# Mutating an antibody Fv against a bacterial globin

The antibody covered a mostly helical surface of a globin from Betaproteobacteria, where hydrophobic side chains lay among charged ones and ran into a C-terminal loop. All structures here were predictions, and every binding outcome was computed from them rather than measured.

Target: MSNIAQRLGREVIDTVSRQFYAQIRVHPRLAPIFAVVHDWPQHEAHISHFWWTVLGGDAYLDNQYNVARKHLDIGVTPALVDEWLALFEPVVRQHVVSPDADEWLRKARMIGQSIALMNTPLD

Starting Fv: VH: EVQLVESGAEVKKPGSSVKVSCKASGGDFAFEVISWVRQAPGQGLEWMGRILPVLQYPRYAQKFQGRVTITADESTSTAYMELSSLRSEDTAVYYCARGTPEQFFIALAYWGQGTTVTVSS VL: QSALTQPASVSGSLGQSVTISCTGTSSNKRGIKRVSWYQQHPGKAPNLMIYDKNLSSGVSNRFSGSKSGNTASLTISGLQAEDEADYYCSSSEKYGTTVFGGGTKLTVL

Modelled complex:
């Protein structure tokens, strides 16, 4: 009956986003990809809103932040998506229990795989 | 079971716009790519663009960039394709199509019935 | 920009085999990728027959796909009257876009 976003609440999703991007900023291969970000709180707020809507929540920001375009503009590869997911999973599991964590990570993997496919030559 | 049902035939004047709908049932609409493909009378298939609904970020064939807008409404499981500045050569059958989950839209396994759009003065 | 070249028409007799080719342009230096084949009867939507090397659900194993370098081939063995249709190949391009070949009309004699 309730969706994952309602069960977790915005505070949990915000915390996951903030902690994940703190790790991104010091990651040797992922940090350079995000070098164009100069307002991390604003970026993190948009990513939290994205996850909120992916997890079933009603939109609360007026403009949709385009996660796919950001990743496509910087040439995300399948290997980078794998590294991204490897960093994201422990952060989610630290704050979210199964089965909600499992479902969030399944959606994240589908999104990442789709972005990588859309952004790279096949084969 | 996946099904795609498109809106009815349209007759349009040059310079106007058309918006075709594609209602999906079955599957997981948010995570399944919807593509739009058209076919002019006696001609081949022409890919126009696609959208992954959860990302709300369409991609368009270069030929249609600037004239086509593809959107998706998750609450109604409906995708839309709007083509503006219509010309007589835009007369065609417009299909929506959905890719298999394993291939992320590369193989278009499910097709709508097609929407005939006629552009004439 | 890549285009896929197919012969405009091919023909074969009942019970025989035919092969339809699909060749990428010179801009496809790495070859065509993730090739699919569609059958279309007059007045009908296209029907997916082959994706990569796999038969689509419900499609006869008389249909098979192969690829060598920049050319993919659809082979139809044991030709039947209902195989008379238009056939399109497709290939994936960068950024998850798709391109179709110009189509091949198969006539069964």
């Amino acid at each position: 009956m309730s969706n994952i976003a309602q069960r977790l609440g915005r505070e949990v999703i915000d915390t996951v986003s903030r902690q994940f991007y703190a790790q991104i900023r010091v990651h040797p291969r992922l940090a350079p990809i995000f070098a164009v970000v100069h307002d991390w709180p604003q970026h993190e707020a948009h990513i939290s809103h994205f996850w909120w809507t992916v997890l079933g929540g009603d939109a609360y920001l007026d403009n949709q932040y385009n996660v796919a375009r950001k990743h496509l503009d910087i040439g995300v590869t399948p290997a980078l998506v794998d590294e991204w997911l490897a960093l994201f999973e422990p952060v989610v599991r630290q704050h979210v229990v199964s089965p909600d964590a499992d479902e969030w990570l399944r959606k994240a993997r589908m999104i990442g795989q789709s972005i990588a496919l859309m952004n790279t030559p096949l084969d | 079971e996946v099904q795609l049902v498109e809106s009815g035939a349209e007759v349009k004047k040059p310079g106007s716009s058309v918006k075709v709908s594609c209602k999906a049932s079955g599957g997981d609409f948010a995570f399944e790519v919807i593509s739009w493909v058209r076919q002019a009378p006696g001609q081949g298939l022409e890919w126009m663009g696609r959208i992954l609904p959860v990302l709300q970020y369409p991609r368009y064939a270069q030929k249609f960039q600037g004239r086509v807008t593809i959107t998706a409404d998750e609450s109604t499981s409906t995708a839309y394709m709007e083509l503006s500045s219509l010309r007589s050569e835009d007369t065609a059958v417009y299909y929506c199509a959905r890719g298999t989950p394993e291939q992320f839209f590369i193989a278009l396994a499910y097709w709508g019935q097609g929407t005939t759009v006629t552009v004439s003065s | 920009q890549s285009a896929l070249t197919q012969p405009a028409s091919v023909s074969g007799s009942l019970g025989q085999s035919v092969t339809i080719s699909c060749t990428g342009t010179s801009s496809n230096k790495r070859g065509i990728k993730r090739v699919s084949w569609y059958q279309q009867h007059p007045g009908k939507a296209p029907n997916l027959m082959i994706y990569d090397k796999n038969l689509s659900s419900g499609v006869s194993n008389r249909f098979s796909g192969s690829k060598s370098g920049n050319t993919a081939s659809l082979t139809i063995s044991g030709l039947q009257a209902e195989d008379e249709a238009d056939y399109y190949c497709s290939s994936s391009e960068k950024y998850g876009t798709t391109v179709f070949g110009g189509g091949t009309k198969l006539t069964v004699l």

HC and LC mark the antibody's heavy and light chains, each numbered sequentially; residues without a prefix belong to the globin. At the start, the HC loops lay on helical residues including F50, A68, M110, I111, L117 and M118, while the LC mainly met the tail from P121 to D123.

## Candidate 1

HC L55W + LC Y95L replaced a leucine resting on F50, A68 and I115, and a tyrosine whose backbone hydrogen-bonded to that of M118. When the pair was introduced, the predicted verdict for binding was impairment, and the starting Fv remained the current lead.

No reliable complex emerged. Tryptophan may have been too bulky for the leucine's site, but neither mutation was tested alone.

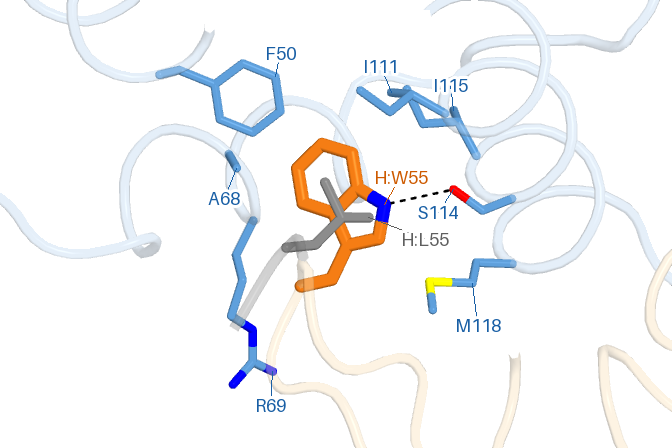
HC L55W is shown near F50, A68 and I115, with the old side chain gray, the new one orange and target residues blue. These views use one predicted model apiece and draw its polar contacts as dashes; only those that persist from model to model count as bonds in the text.

## Candidate 2

HC V33F + HC V54A changed two valines, the first without a steady contact and the second grazing the globin's F50, V54 and I111. The prediction read as a gain for binding, and this variant became the current lead.

HC F33 reached S114, L117 and M118, and HC A54 met Y65. The antibody shifted, HC D28 gained a salt bridge to R106, and HC F31 left K107 and M110 for F50. The new ring probably buried more hydrophobic surface, although the credit could not be divided between the mutations.

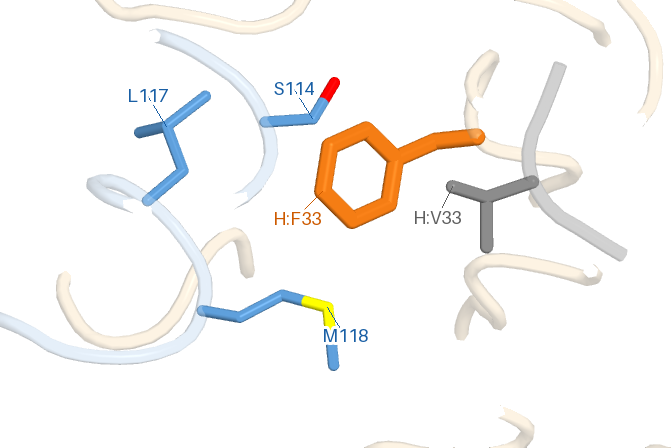
HC V33F is shown beside S114, L117 and M118.

## Candidate 3

HC P101E + HC F104Q altered CDR-H3, where the proline touched M110, Q113 and S114, and the phenylalanine now lay against P78, V81, D82, Q113 and A116. With these mutations, the modelled association deteriorated sharply, and both were dropped.

The antibody could not be placed with confidence. Loss of the broad aromatic contact was one possible cause.

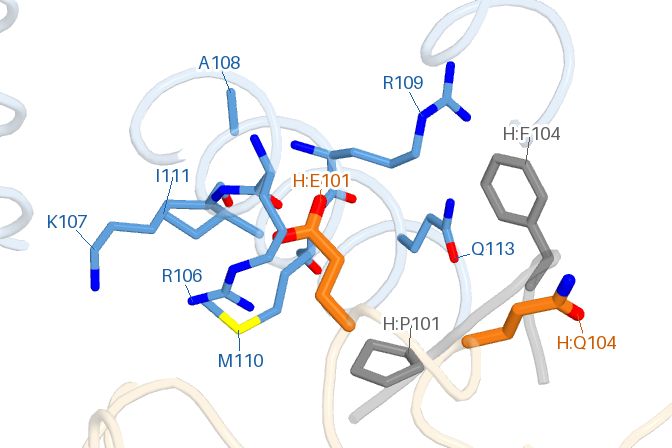
HC P101E + HC F104Q is overlaid on the earlier pose near R106, M110 and Q113.

## Candidate 4

HC P101G + HC F104L + LC Y95H changed the same two CDR-H3 residues and a tyrosine resting on P121. The computed call was binding greatly weakened relative to the current lead.

There was no dependable pose to inspect. Glycine may have loosened the loop while leucine covered less surface, but their effects were not separable here.

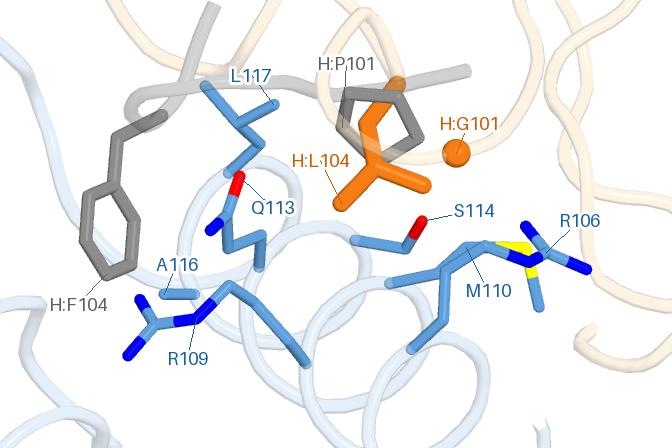
HC P101G + HC F104L is overlaid on the earlier pose near M110, Q113 and L117.

## Candidate 5

HC Y57M + LC R34Y + LC K94S replaced a tyrosine on L72 and M118, an arginine on L122 and a lysine on P121. Predicted binding strength was far lower than for the current lead, so none was kept.

Without a trustworthy structure, the cause stayed uncertain. Removing two positive charges near the acidic end of the globin may have contributed.

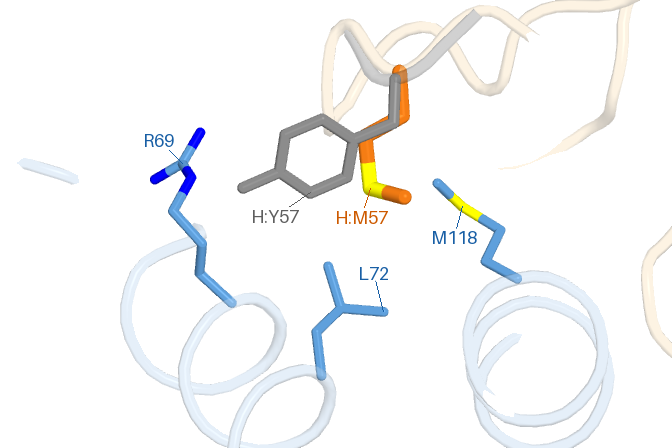
HC Y57M is overlaid on the earlier pose beside R69, L72 and M118.

## Candidate 6

HC F104L alone replaced the ring lying on P78, V81, D82, Q113 and A116. The calculations indicated that it strongly disfavored complex formation, and the current lead stood.

No convincing pose remained. This mutation could by itself have accounted for candidate 4, and it suggested that hydrophobicity alone did not substitute for the flat ring in this arrangement.

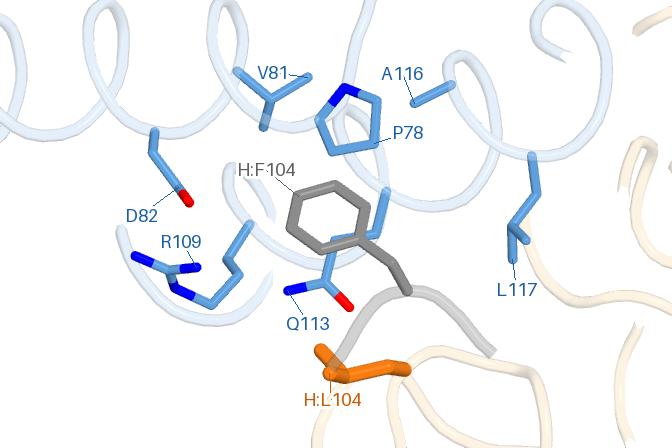
HC F104L is overlaid on the earlier pose among P78, V81, D82, Q113 and A116.

## Candidate 7

HC F104N exchanged the same ring for a small amide. When it was introduced, the predicted verdict was impaired binding, though less severely than with leucine, and it was set aside.

HC N104 only brushed L117, and the antibody shifted. HC F31 moved from F50 and A68 to K107 and M110, HC F105 reached L117, and HC D28 lost a salt bridge to K107. The ring had apparently helped hold the current lead in its orientation.

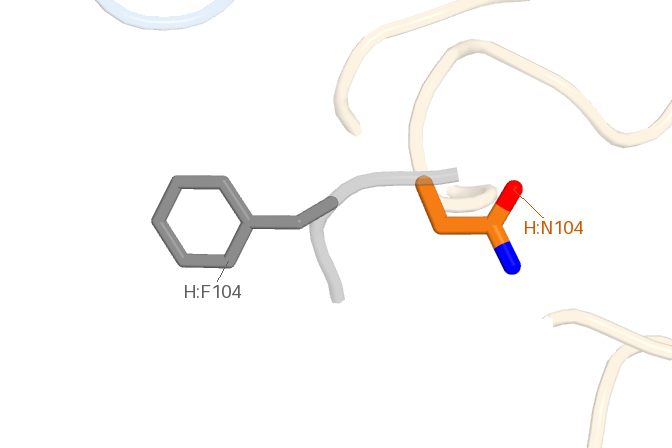
HC F104N is shown with the old binder overlaid on the new pose and no target residue close enough to draw.

## Candidate 8

HC F104I + LC R30E changed that phenylalanine again, along with an arginine that grazed D123. The prediction amounted to a heavy loss for binding, and neither was retained.

The model gave no reliable placement. Isoleucine probably shared leucine's difficulty in replacing the ring, and glutamate may have repelled D123.

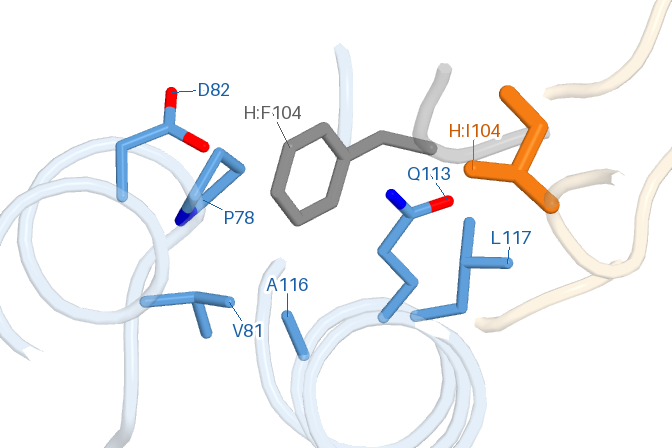
HC F104I is overlaid on the earlier pose near P78, V81, Q113 and A116.

## Candidate 9

HC F31I replaced a CDR-H1 residue that touched F50, Y65, A68 and I111 and made a backbone hydrogen bond to S114. With isoleucine, the modelled association improved, giving a new current lead.

HC I31 settled on K107, M110 and I111. HC L55 gained I115 and HC R59 hydrogen-bonded to the M118 backbone, while HC D28 and HC E32 left M110, and HC L52 left S114. The compact branched side chain seemed to suit this helical face, where the lysine's methylene groups also offered nonpolar surface.

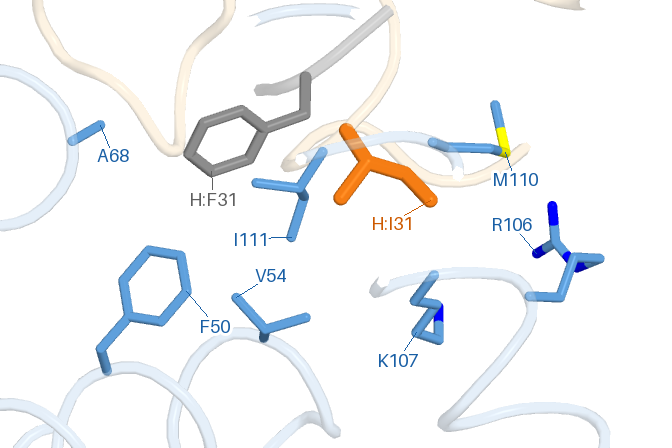
HC F31I is shown with F50, K107, M110 and I111.

## Candidate 10

HC I31P replaced the new isoleucine on K107, M110 and I111. The computed call was weakened binding relative to the current lead, so isoleucine stayed.

Proline kept M110 and I111 but lost K107, and the HC R59 hydrogen bond disappeared. New contacts elsewhere with M110, S114 and M118 evidently did not compensate. Proline's shorter reach or constrained backbone may have been responsible.

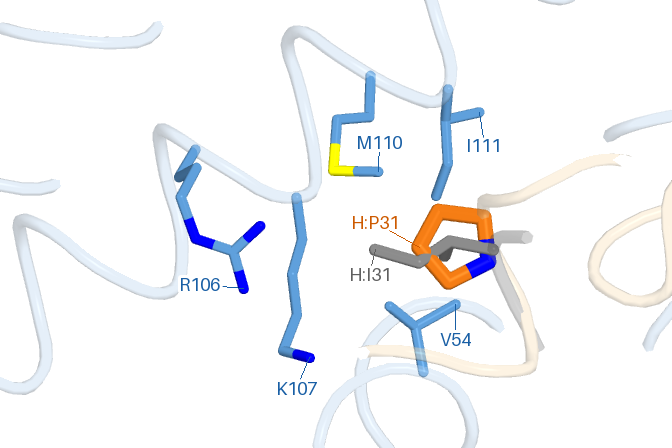
HC I31P is shown beside K107, M110 and I111.

## Candidate 11

HC Q56G + HC P101E changed a glutamine that skimmed N66 and R69 and a proline resting on M110. Predicted binding strength was higher than for the current lead, and both mutations were carried forward.

HC E101 kept M110 and added packing and a salt bridge with R106, while HC G56 made no steady contact. Charge pairing was a plausible explanation, though glycine might also have helped. The result pointed to HC F104Q, or the earlier pose, as the likelier problem in candidate 3.

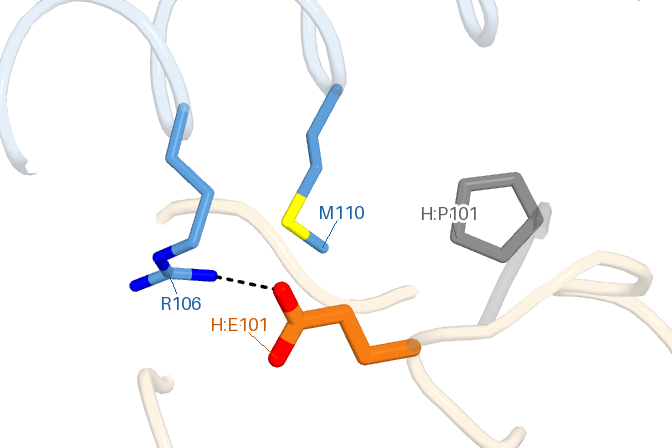
HC P101E is shown near R106 and M110, with the old binder overlaid on the new pose.

## Candidate 12

HC L55Q + LC R34K replaced the leucine among F50, A68, I111 and I115, and an arginine now salt-bridged to D123. The calculations indicated that the pair strongly disfavored complex formation, and it was discarded.

No credible pose was found. Burying a polar amide in that hydrophobic patch was probably costly, although the shorter lysine could also have disturbed the salt bridge.

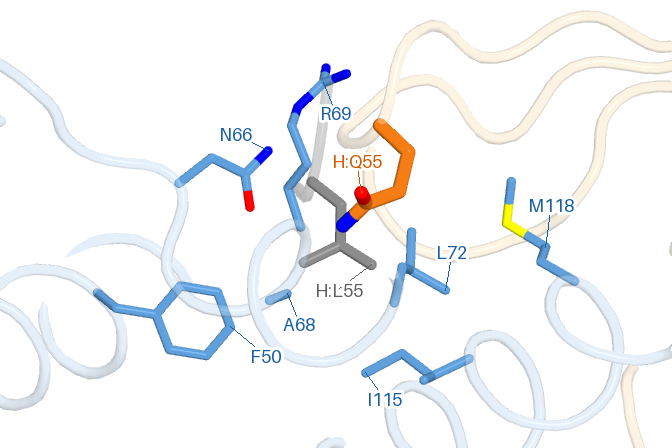
HC L55Q is shown near F50, A68 and I115.

## Candidate 13

HC Y57M + HC F104N + HC F105L replaced three aromatic residues. The first touched L72 and M118, the second no longer had a steady contact, and the third lay on M110. When all three were introduced, the predicted verdict was improvement, and the variant became the current lead.

HC M57 kept L72, HC L105 met Q113 and L117, and HC N104 remained disengaged. Leucine may have fitted the helix better, but no mutation was isolated. Unlike in candidate 7, the ring at HC 104 had already left the interface, which probably made it dispensable.

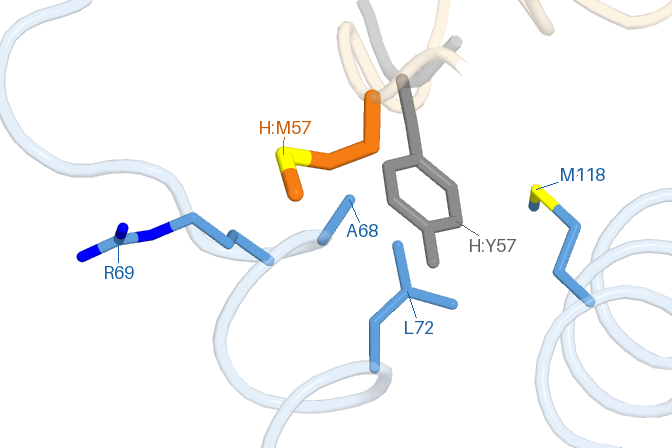
HC Y57M is shown with A68, R69, L72 and M118.

## Candidate 14

LC S92L enlarged a serine that just reached D123. The prediction made it essentially a non-event for binding, and serine was kept.

Leucine touched L117 and L122, but the contacts did not explain why this added packing brought no clear benefit.

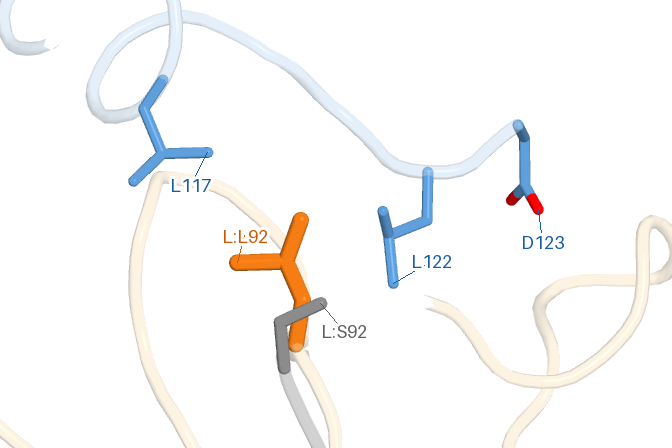
LC S92L is shown beside L117, L122 and D123.

## Candidate 15

LC I32L changed a CDR-L1 residue with no steady target contact. With this mutation, the modelled association seemed to hold, and the current lead was retained.

Leucine also stayed clear of the globin, which likely explained the neutral result, although HC F33 lost its contact with L117.

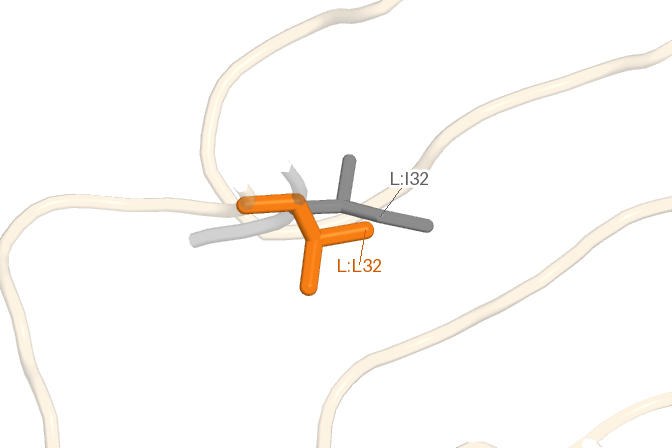
LC I32L is shown with no target residue close enough to draw.

## What the target favored

Candidate 13 was the best design, with predicted binding far better than that of the starting Fv and a confidently modelled interface. It carried HC F31I + HC V33F + HC V54A + HC Q56G + HC Y57M + HC P101E + HC F104N + HC F105L.

Final Fv: VH: EVQLVESGAEVKKPGSSVKVSCKASGGDFAIEFISWVRQAPGQGLEWMGRILPALGMPRYAQKFQGRVTITADESTSTAYMELSSLRSEDTAVYYCARGTEEQNLIALAYWGQGTTVTVSS VL: QSALTQPASVSGSLGQSVTISCTGTSSNKRGIKRVSWYQQHPGKAPNLMIYDKNLSSGVSNRFSGSKSGNTASLTISGLQAEDEADYYCSSSEKYGTTVFGGGTKLTVL

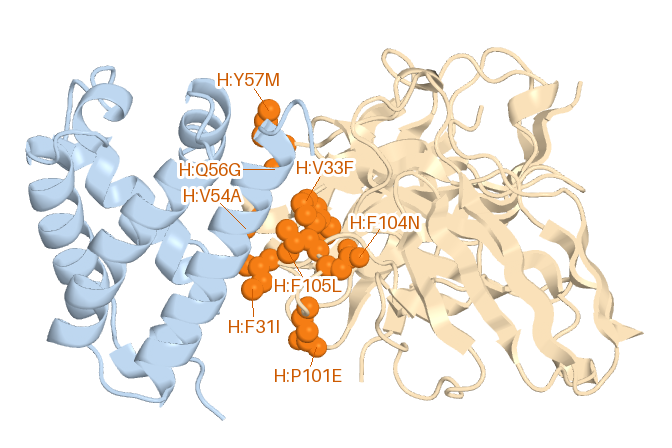
The final complex is shown with the globin pale blue, the antibody pale orange and the mutated side chains as orange spheres.

The predictions favored hydrophobic side chains fitted to the globin's helices: branched HC I31 on K107, M110 and I111, aromatic HC F33 on S114, L117 and M118, and aliphatic HC L55 on A68 and I115. Small HC A54 on F50, flexible HC M57 on L72, and HC L105 on Q113 and L117 completed the patch.

Around it, they favored acidic residues facing the globin's basic ones, with HC D28 bridging R106 and K107 despite the nearby E103. HC E101 had paired with R106 when introduced, though this was not among the final contacts. HC R59, LC Y95 and LC G96 hydrogen-bonded to the backbone at M118, T120 and L117, respectively, while the unchanged LC also covered P121 and L122.

The predictions argued against proline at HC 31 and against removing the HC 104 ring while it was engaged. Bulky or polar residues at HC 55, and replacements of the LC arginines, lysine and tyrosine along the tail, also looked unfavorable, although that evidence came only from combined mutations.